A small alanine, set among leucines, isoleucines and asparagines on a helix near the C-terminus, marks the site studied here. The target is a DUF1795 domain-containing protein from Sphingobacteriales, possibly a single domain of it, and the binder is a 69-residue, three-helix minibinder. Every structure and binding effect described here is predicted by computation, not measured.

Target sequence: MKIYLTLSFLLFLLPAFSQELFWLENGIKYDNSRVQPFMQSLSSKNDFVLAFRTYFTGEGASSAKYFILTGKDEQLRAYSYAKDMLIDLDLSPHSLEQIWKTFQQNDLFRIRDEKDIPNFCAKKYEIYESYTYEFTILSQGQIKVLSYYSPEYYIEACYGISERQNIINSVAIINLLVPGY

Starting binder: MFLSSVKALLNAQLPLLGDNSEEIEKFIDKLEEYFLEKYEEFRKRGKSNPSERERIKKYLKEQREKVRK

Predicted structure:
Amino acid sequence: MKIYLTLSFLLFLLPAFSQELFWLENGIKYDNSRVQPFMQSLSSKNDFVLAFRTYFTGEGASSAKYFILTGKDEQLRAYSYAKDMLIDLDLSPHSLEQIWKTFQQNDLFRIRDEKDIPNFCAKKYEIYESYTYEFTILSQGQIKVLSYYSPEYYIEACYGISERQNIINSVAIINLLVPGY
Amino acid sequence: MFLSSVKALLNAQLPLLGDNSEEIEKFIDKLEEYFLEKYEEFRKRGKSNPSERERIKKYLKEQREKVRK
Repeated sequence: MKIYLTLSFLLFLLPAFSQELFWLENGIKYDNSRVQPFMQSLSSKNDFVLAFRTYFTGEGASSAKYFILTGKDEQLRAYSYAKDMLIDLDLSPHSLEQIWKTFQQNDLFRIRDEKDIPNFCAKKYEIYESYTYEFTILSQGQIKVLSYYSPEYYIEACYGISERQNIINSVAIINLLVPGY
Repeated sequence: MFLSSVKALLNAQLPLLGDNSEEIEKFIDKLEEYFLEKYEEFRKRGKSNPSERERIKKYLKEQREKVRK
């Protein structure tokens, strides 16, 4: 009798652990005014939405082309969004899994944004006319934005910030597997 | 820096690619192309480790040889 109660308690905890895959560390609650309409629409149909873009200093933030990964009931889909057009990329299930596993292994749902890292040293080694990688993640009613300025440069100039490697790896898998990125 | 990314990405993908040597070699070719291009971008800015290009090529050559066996 006592052994069965202990085992039942452990089994009851298993479903809670599976839902933590989509929990955003340092996410904030969002409303529609903080999120572009295409992301809102995707978020209403999915367990998570992850939108990626690269932009350069001086470019308008709203003019970028996005790579988007979504998940619903363990089914992954990928899209491109540009100029008000959302296009299904029709990536194979294998490629989608490679991208998602890379994002998981690089802790995108867990890592801090660059500006929240103590002593991230952007001002000390400032460079001009460079790019920013941006991931926007919507999950469980929260949003997190990861904006890393030229992390390939700063990971050498200002070591000790492992999150830069996580971003570099996550961007690389998109470029490797997604045509046009 | 780039060599670390090459190793991390290949090691992360090997379990997903299984024993499919053709797909592993295609992925290695993509890794090499991408990161050698990134190296060249850094070289043009005067920020490159001269040995890193050769270390990436050597590492990936070794990985191709493992897959072919």

The binder's first helix lies along target residues that include Gln98, Thr102, Gln165 and Asn169. Its second helix covers the target's Ala172, Ile173 and Leu176 and extends to Glu152 and Tyr153. Each mutant is compared with the working design, meaning the best design up to that point.

## Mutant 1: L31Y

For binding to the target, L31Y is predicted to be strongly detrimental. Binder Leu31, in the second helix, rests against target Leu176, whereas the tyrosine mutant cannot be placed reliably on the target. A larger ring with a polar hydroxyl probably fits this leucine-to-leucine contact poorly.

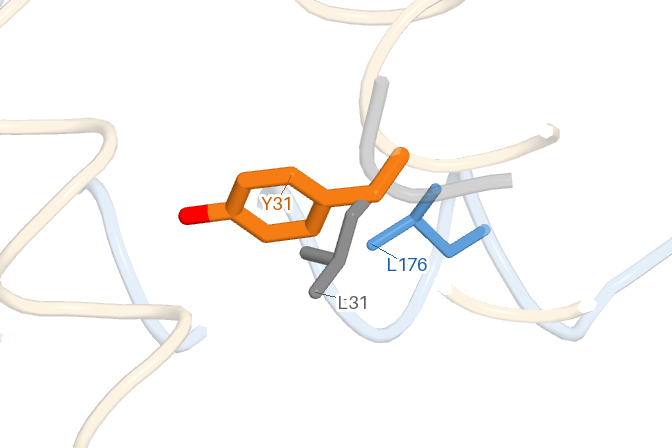
L31Y beside target Leu176, with the old side chain in gray, the new one in orange and target residues in blue. Only one of the repeated predictions is pictured each time, with dashes for its possible hydrogen bonds; only those that persist from model to model count as bonds in the text.

## Mutant 2: L9K

Between L9K and the working design, the predicted advantage lies heavily with the working design. Binder Leu9, in the first helix, sits against target Asn169, and lysine leaves the binding mode uncertain. One plausible cost is a charge brought close to the target's nonpolar Ala172 and Ile173.

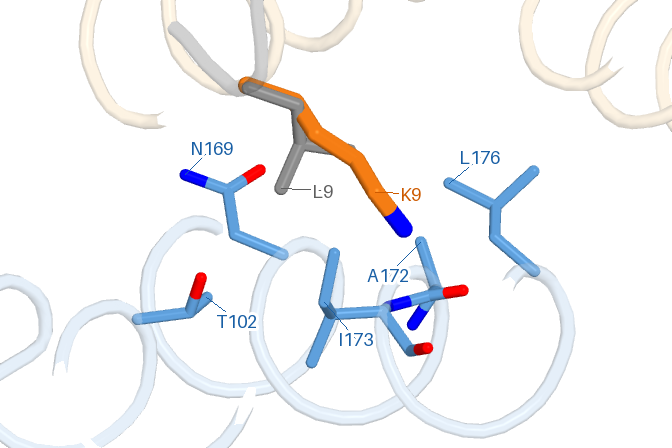
L9K laid onto the earlier design's pose, near target Asn169, Ala172 and Ile173.

## Mutant 3: Q13N

The Q13N mutant is expected to bind the target better. Binder Gln13 hydrogen-bonds to target Gln98 and Thr102. Asparagine keeps these bonds but gives up one to the Gln98 backbone and a contact with target Ile173. Elsewhere, binder Ala12 meets target Gln105 and the binder's Met1 backbone bonds to target Gln165, while binder Leu9 and Phe27 each lose a contact. The shorter amide may let the first helix settle more comfortably. Q13N enters the working design.

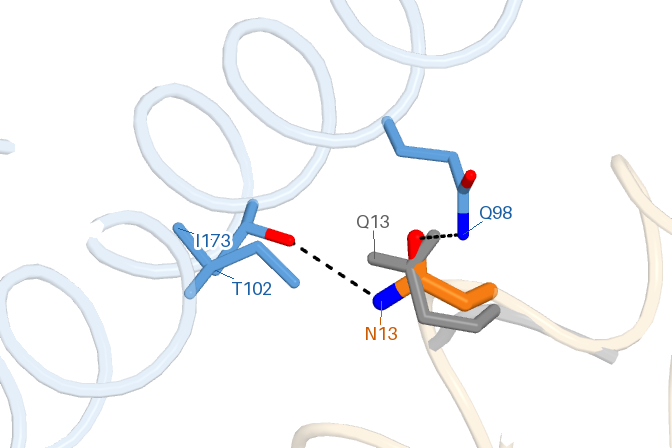
Q13N with target Gln98, Thr102 and Ile173.

## Mutant 4: Y34A

Y34A is predicted to make the binder far less potent than the working design. Binder Tyr34 spreads across target Ala172, Asn175 and Leu176 and hydrogen-bonds to Asn175, whereas alanine only grazes Leu176. The salt bridge from binder Lys38 to target Glu152 also disappears. New contacts from binder Ser4 and Leu9 apparently cannot replace the ring's broad coverage.

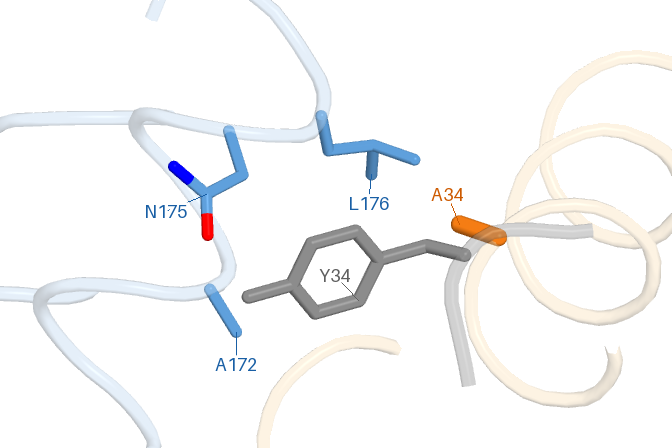
Y34A with target Ala172, Asn175 and Leu176.

## Mutant 5: A12G

The computed outcome of A12G is improved engagement of the target. Binder Ala12 touches target Gln105, while glycine forms a backbone hydrogen bond with it. Binder Leu9 regains target Asn169, and binder Phe27 and Leu31 close on target Leu176, although binder Met1 leaves target Glu152. Glycine usually destabilizes a helix, but removing the methyl group may allow a closer approach here. The working design now carries A12G/Q13N.

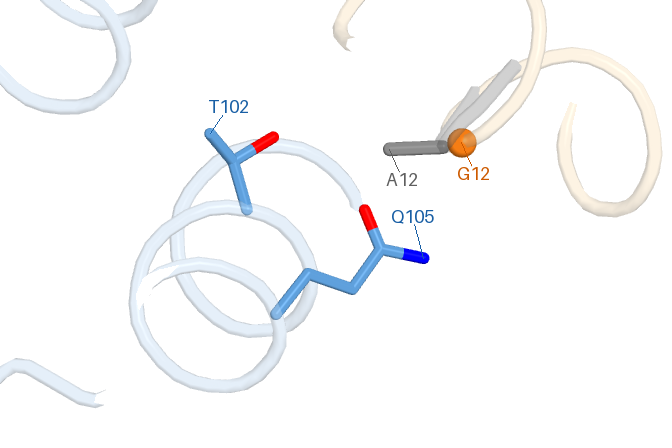
A12G with target Thr102 and Gln105.

## Mutant 6: S5A

In terms of predicted binding, S5A is detrimental. The hydroxyl of binder Ser5 hydrogen-bonds to target Gln165 and Asn169. Alanine cannot do so and makes only glancing contact with these residues and Ile168. The lost bonds are the likely cause, since no other contact changes appreciably.

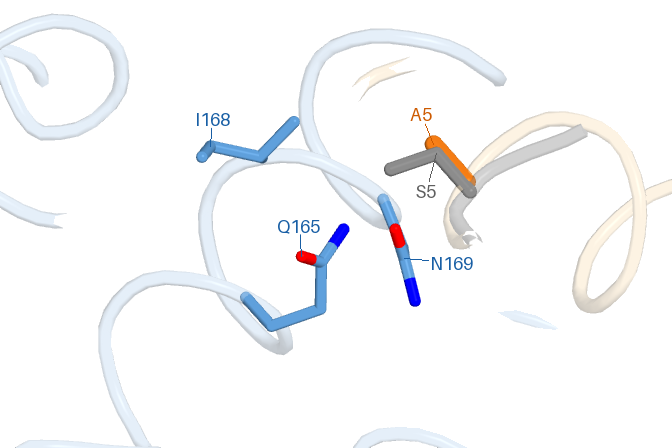
S5A with target Gln165, Ile168 and Asn169.

## Mutant 7: K30W

Set against K30W, the working design holds a large predicted advantage. Binder Lys30 just reaches target Leu176 and Leu177, and tryptophan makes a firmer contact with Leu177. However, binder Gly12 and Asn13 lose their hydrogen bonds to target Gln105 and Thr102, respectively, and binder Phe27 leaves target Leu176. The bulky ring seems to gain its local contact by shifting the rest of the binder.

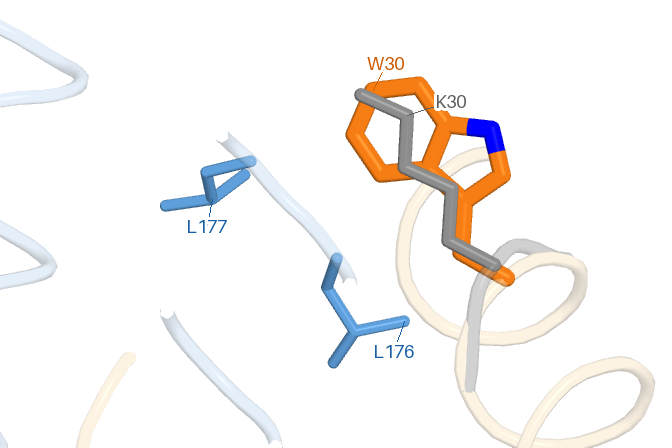
K30W with target Leu176 and Leu177.

## Mutant 8: L9Y

The L9Y mutant is expected to bind much more weakly. In the working design, binder Leu9 now lies against both Asn169 and Ile173 of the target. With tyrosine, no dependable arrangement of the complex emerges. Tyrosine is uncharged, so charge cannot be the only hazard at this position, and shape probably matters too.

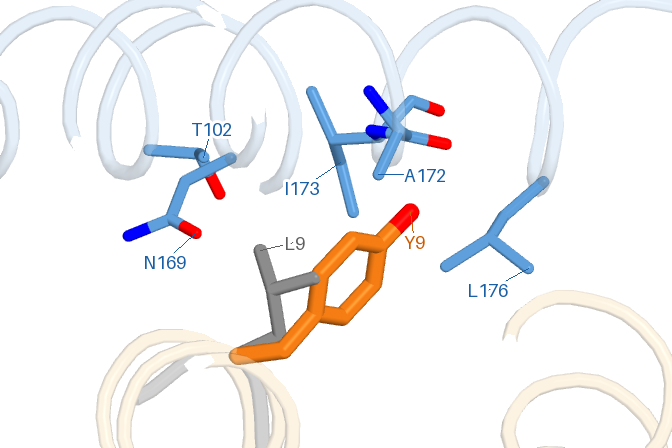
L9Y laid onto the earlier design's pose, near target Asn169, Ala172 and Ile173.

## Mutant 9: L9W

Relative to the working design, L9W sharply lowers the binder's predicted potency. The fit of binder Leu9 against target Asn169 and Ile173 again gives way to an uncertain binding mode. Lysine, tyrosine and tryptophan differ chemically but all reach farther than leucine, which suggests that space here is tight.

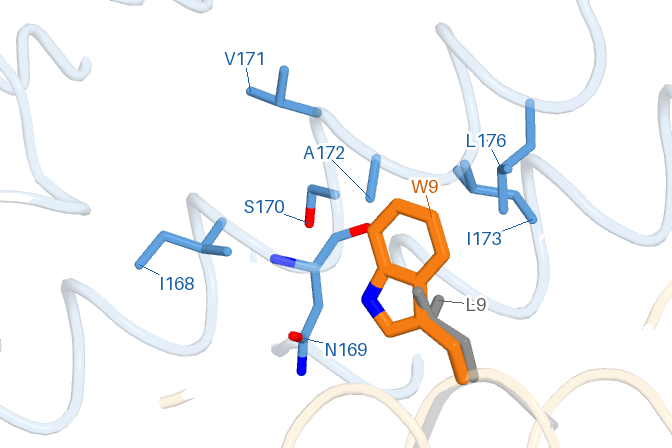
L9W laid onto the earlier design's pose, near target Asn169, Ala172, Ile173 and Leu176.

## Mutant 10: Y34G

For engagement of the target, the modelled result of Y34G is a loss. Like alanine, glycine gives up the contacts of binder Tyr34 with target Ala172 and Asn175 and scarcely reaches Leu176. Binder Lys38 trades its salt bridge to target Glu152 for a hydrogen bond to target Asn175. That exchange may soften the penalty, which is smaller than for Y34A, although the two mutants start from different working designs. Both point to a need for a large side chain.

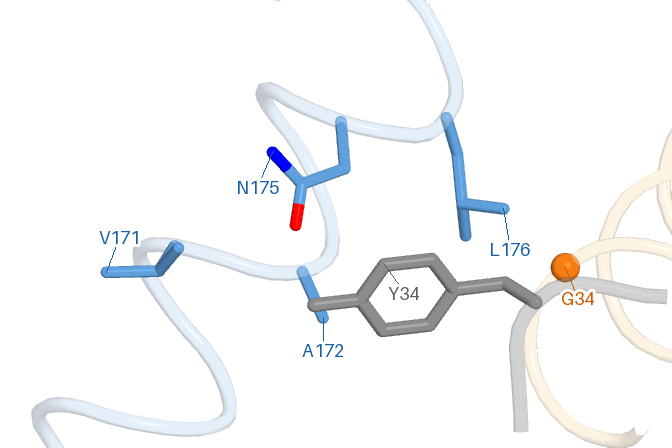
Y34G with target Ala172, Asn175 and Leu176.

## Mutant 11: K38N

As far as binding goes, K38N is computed to be harmful. Binder Lys38 hydrogen-bonds to target Tyr133 and forms a salt bridge with target Glu152. Asparagine is neutral and probably too short to reach either partner, and it keeps no lasting contact with the target.

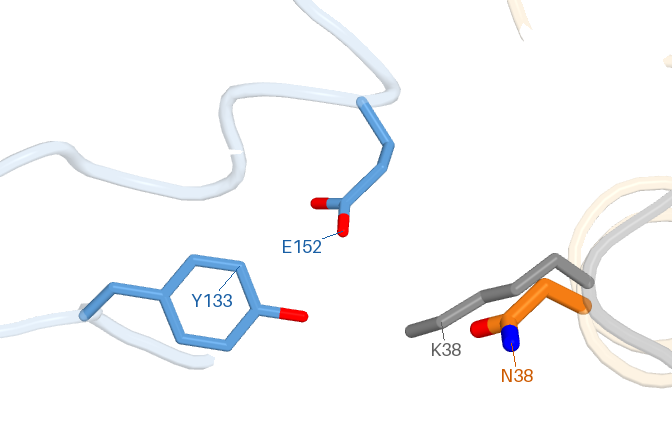
K38N with target Tyr133 and Glu152.

## Mutant 12: F35V

The comparison of F35V with the working design strongly favors the latter in predicted binding. Binder Phe35 covers target Ala172, which valine does not consistently reach. Binder Phe2, Leu9 and Gly12 also lose contacts, although Met1 regains target Glu152. Because alanine projects so little, the binder probably has to supply the bulk that fills this space.

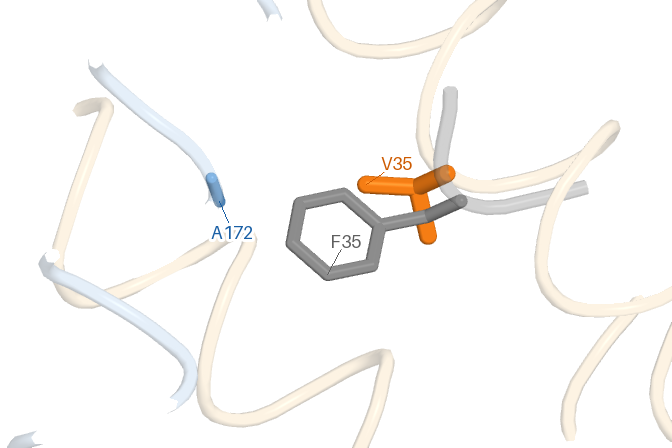
F35V with target Ala172.

## Mutant 13: F42L

The F42L mutant binds the target better, according to the prediction. At binder position 42, leucine lies against target Glu152 and Tyr153 just as phenylalanine does. Meanwhile, binder Tyr34 loses its hydrogen bond to target Asn175, and binder Lys38 its salt bridge to Glu152. The contacts therefore do not explain the gain, though they suggest that neither interaction is indispensable. The working design becomes A12G/Q13N/F42L.

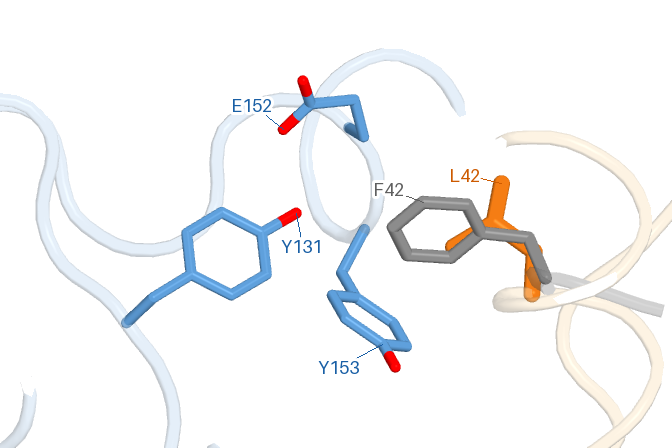
F42L with target Tyr131, Glu152 and Tyr153.

## Mutant 14: F35R

F35R is expected to leave the binder far less potent than the working design. The contact between binder Phe35 and target Ala172 is replaced by a complex with no reliable geometry. Arginine offers the reach that valine lacks but brings a charge to a nonpolar spot. Together, the two mutants suggest that this position needs both size and hydrophobicity.

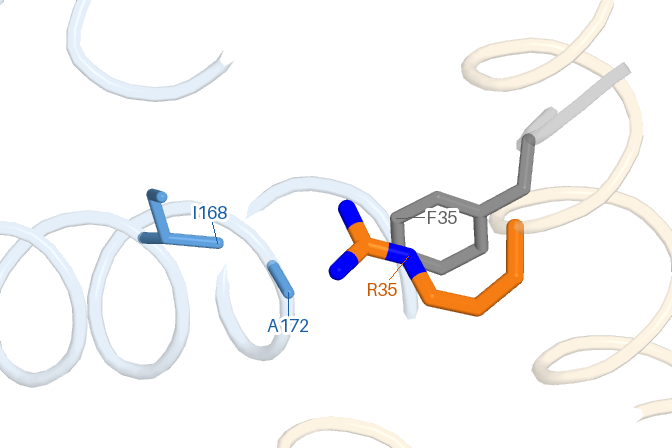
F35R with target Ile168 and Ala172.

## Mutant 15: S4N

The computed effect of S4N on target engagement is essentially nil. Serine and asparagine at binder position 4 both only brush target Gln165, as expected of a peripheral position. Hydrogen bonds from the binder's Met1 backbone to target Gln165 and from binder Arg45 to target Tyr153 are lost at no evident cost. The working design keeps Ser4.

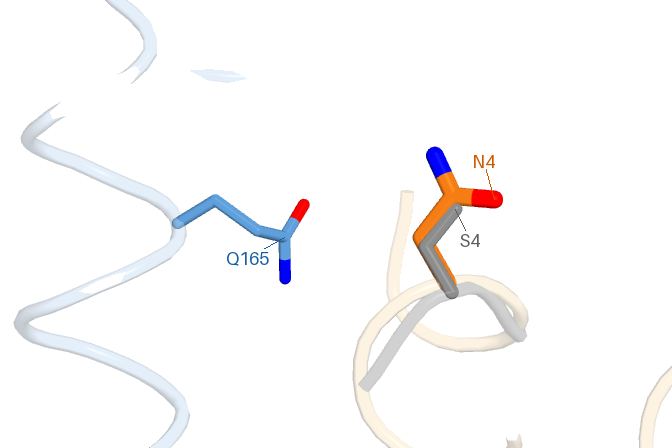
S4N with target Gln165.

## Mutant 16: P15Y

Where binding is concerned, P15Y is predicted to be unfavorable. Binder Pro15 lightly touches target Lys101, and tyrosine finds no steady partner. Far along the interface, binder Arg45 loses both its hydrogen bond and its packing with target Tyr153. Proline may help to shape the first helix, but the local contacts do not establish the cause.

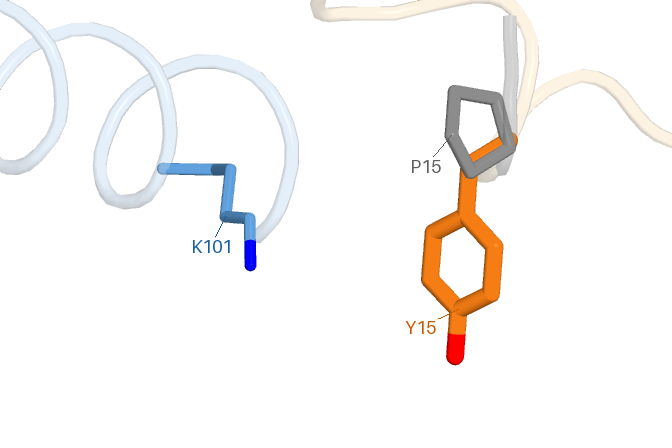
P15Y with target Lys101.

## Mutant 17: A8Q

A8Q and the working design are roughly tied in predicted binding. Binder Ala8 hardly reaches target Asn169, whereas glutamine hydrogen-bonds to it, and binder Lys30 gains contact with target Leu176. The new bond may only repay the cost of ordering a flexible side chain and displacing water. The substitution is not carried forward.

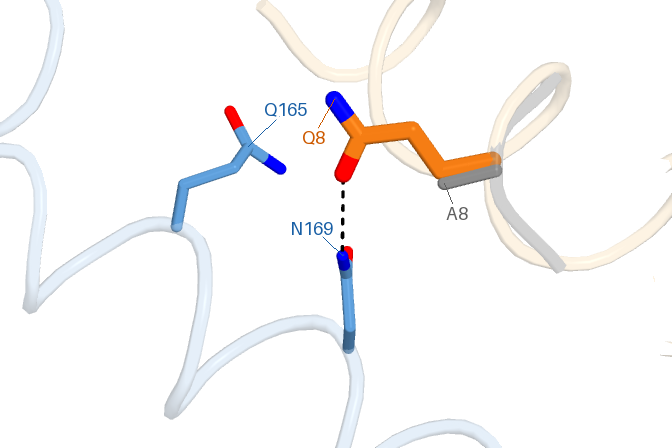
A8Q with target Gln165 and Asn169.

## Mutant 18: G12S

The G12S mutant is expected to bind the target less well. In the current working design, binder Gly12 has only marginal contact with target Lys101 and Gln105. Serine adds a hydrogen bond to Gln105, but binder Leu42 loses contact with target Glu152. Glycine outperforms both alanine and serine, which suggests that clearance matters more here than a bond to Gln105.

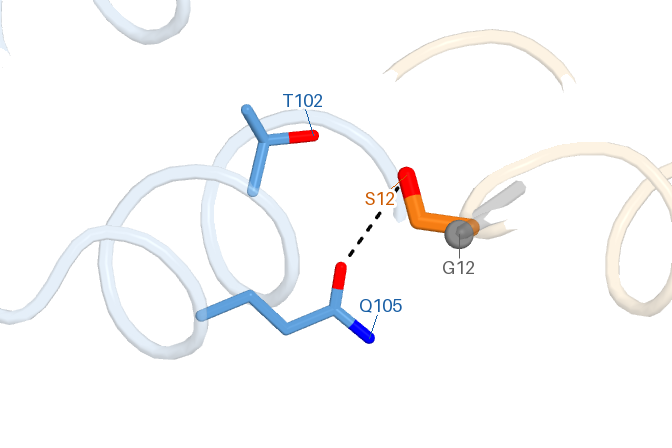
G12S with target Thr102 and Gln105.

## The resulting design

The best design overall is A12G/Q13N/F42L. It is predicted to bind far better than the starting binder, and its interface is modelled with confidence.

Final binder: MFLSSVKALLNGNLPLLGDNSEEIEKFIDKLEEYFLEKYEELRKRGKSNPSERERIKKYLKEQREKVRK

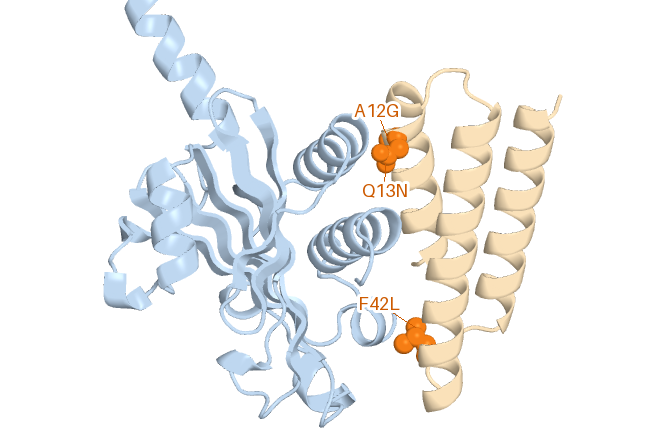
The final complex, with the target in pale blue, the binder in pale orange and the side chains that differ from the start as orange spheres.

## What the target favors

The predictions favor a closely fitted, largely nonpolar center over the target's Asn169, Ala172, Ile173 and Leu176. On the binder, this means leucine at positions 9 and 31, a large hydrophobic side chain such as phenylalanine at 35, and the broad tyrosine ring at 34. Phe27 also covers this patch, though its role is untested.

Around that center, the predictions favor a hydroxyl at binder position 5 for target Gln165 and Asn169, and a short amide at 13 for target Gln98 and Thr102. They prefer glycine at 12, proline at 15, a long lysine at 38 to reach target Tyr133, and leucine over phenylalanine at 42, beside target Glu152 and Tyr153. Binder positions 4 and 8 each tolerate the polar substitution tried.

The changes to avoid are added bulk at binder positions 9, 12, 30 and 31, positive charge at 9 or 35, and smaller side chains at 34, 35 or 38. An extra contact does not by itself improve predicted binding, and all three retained substitutions make a side chain smaller while leaving the central hydrophobic residues in place.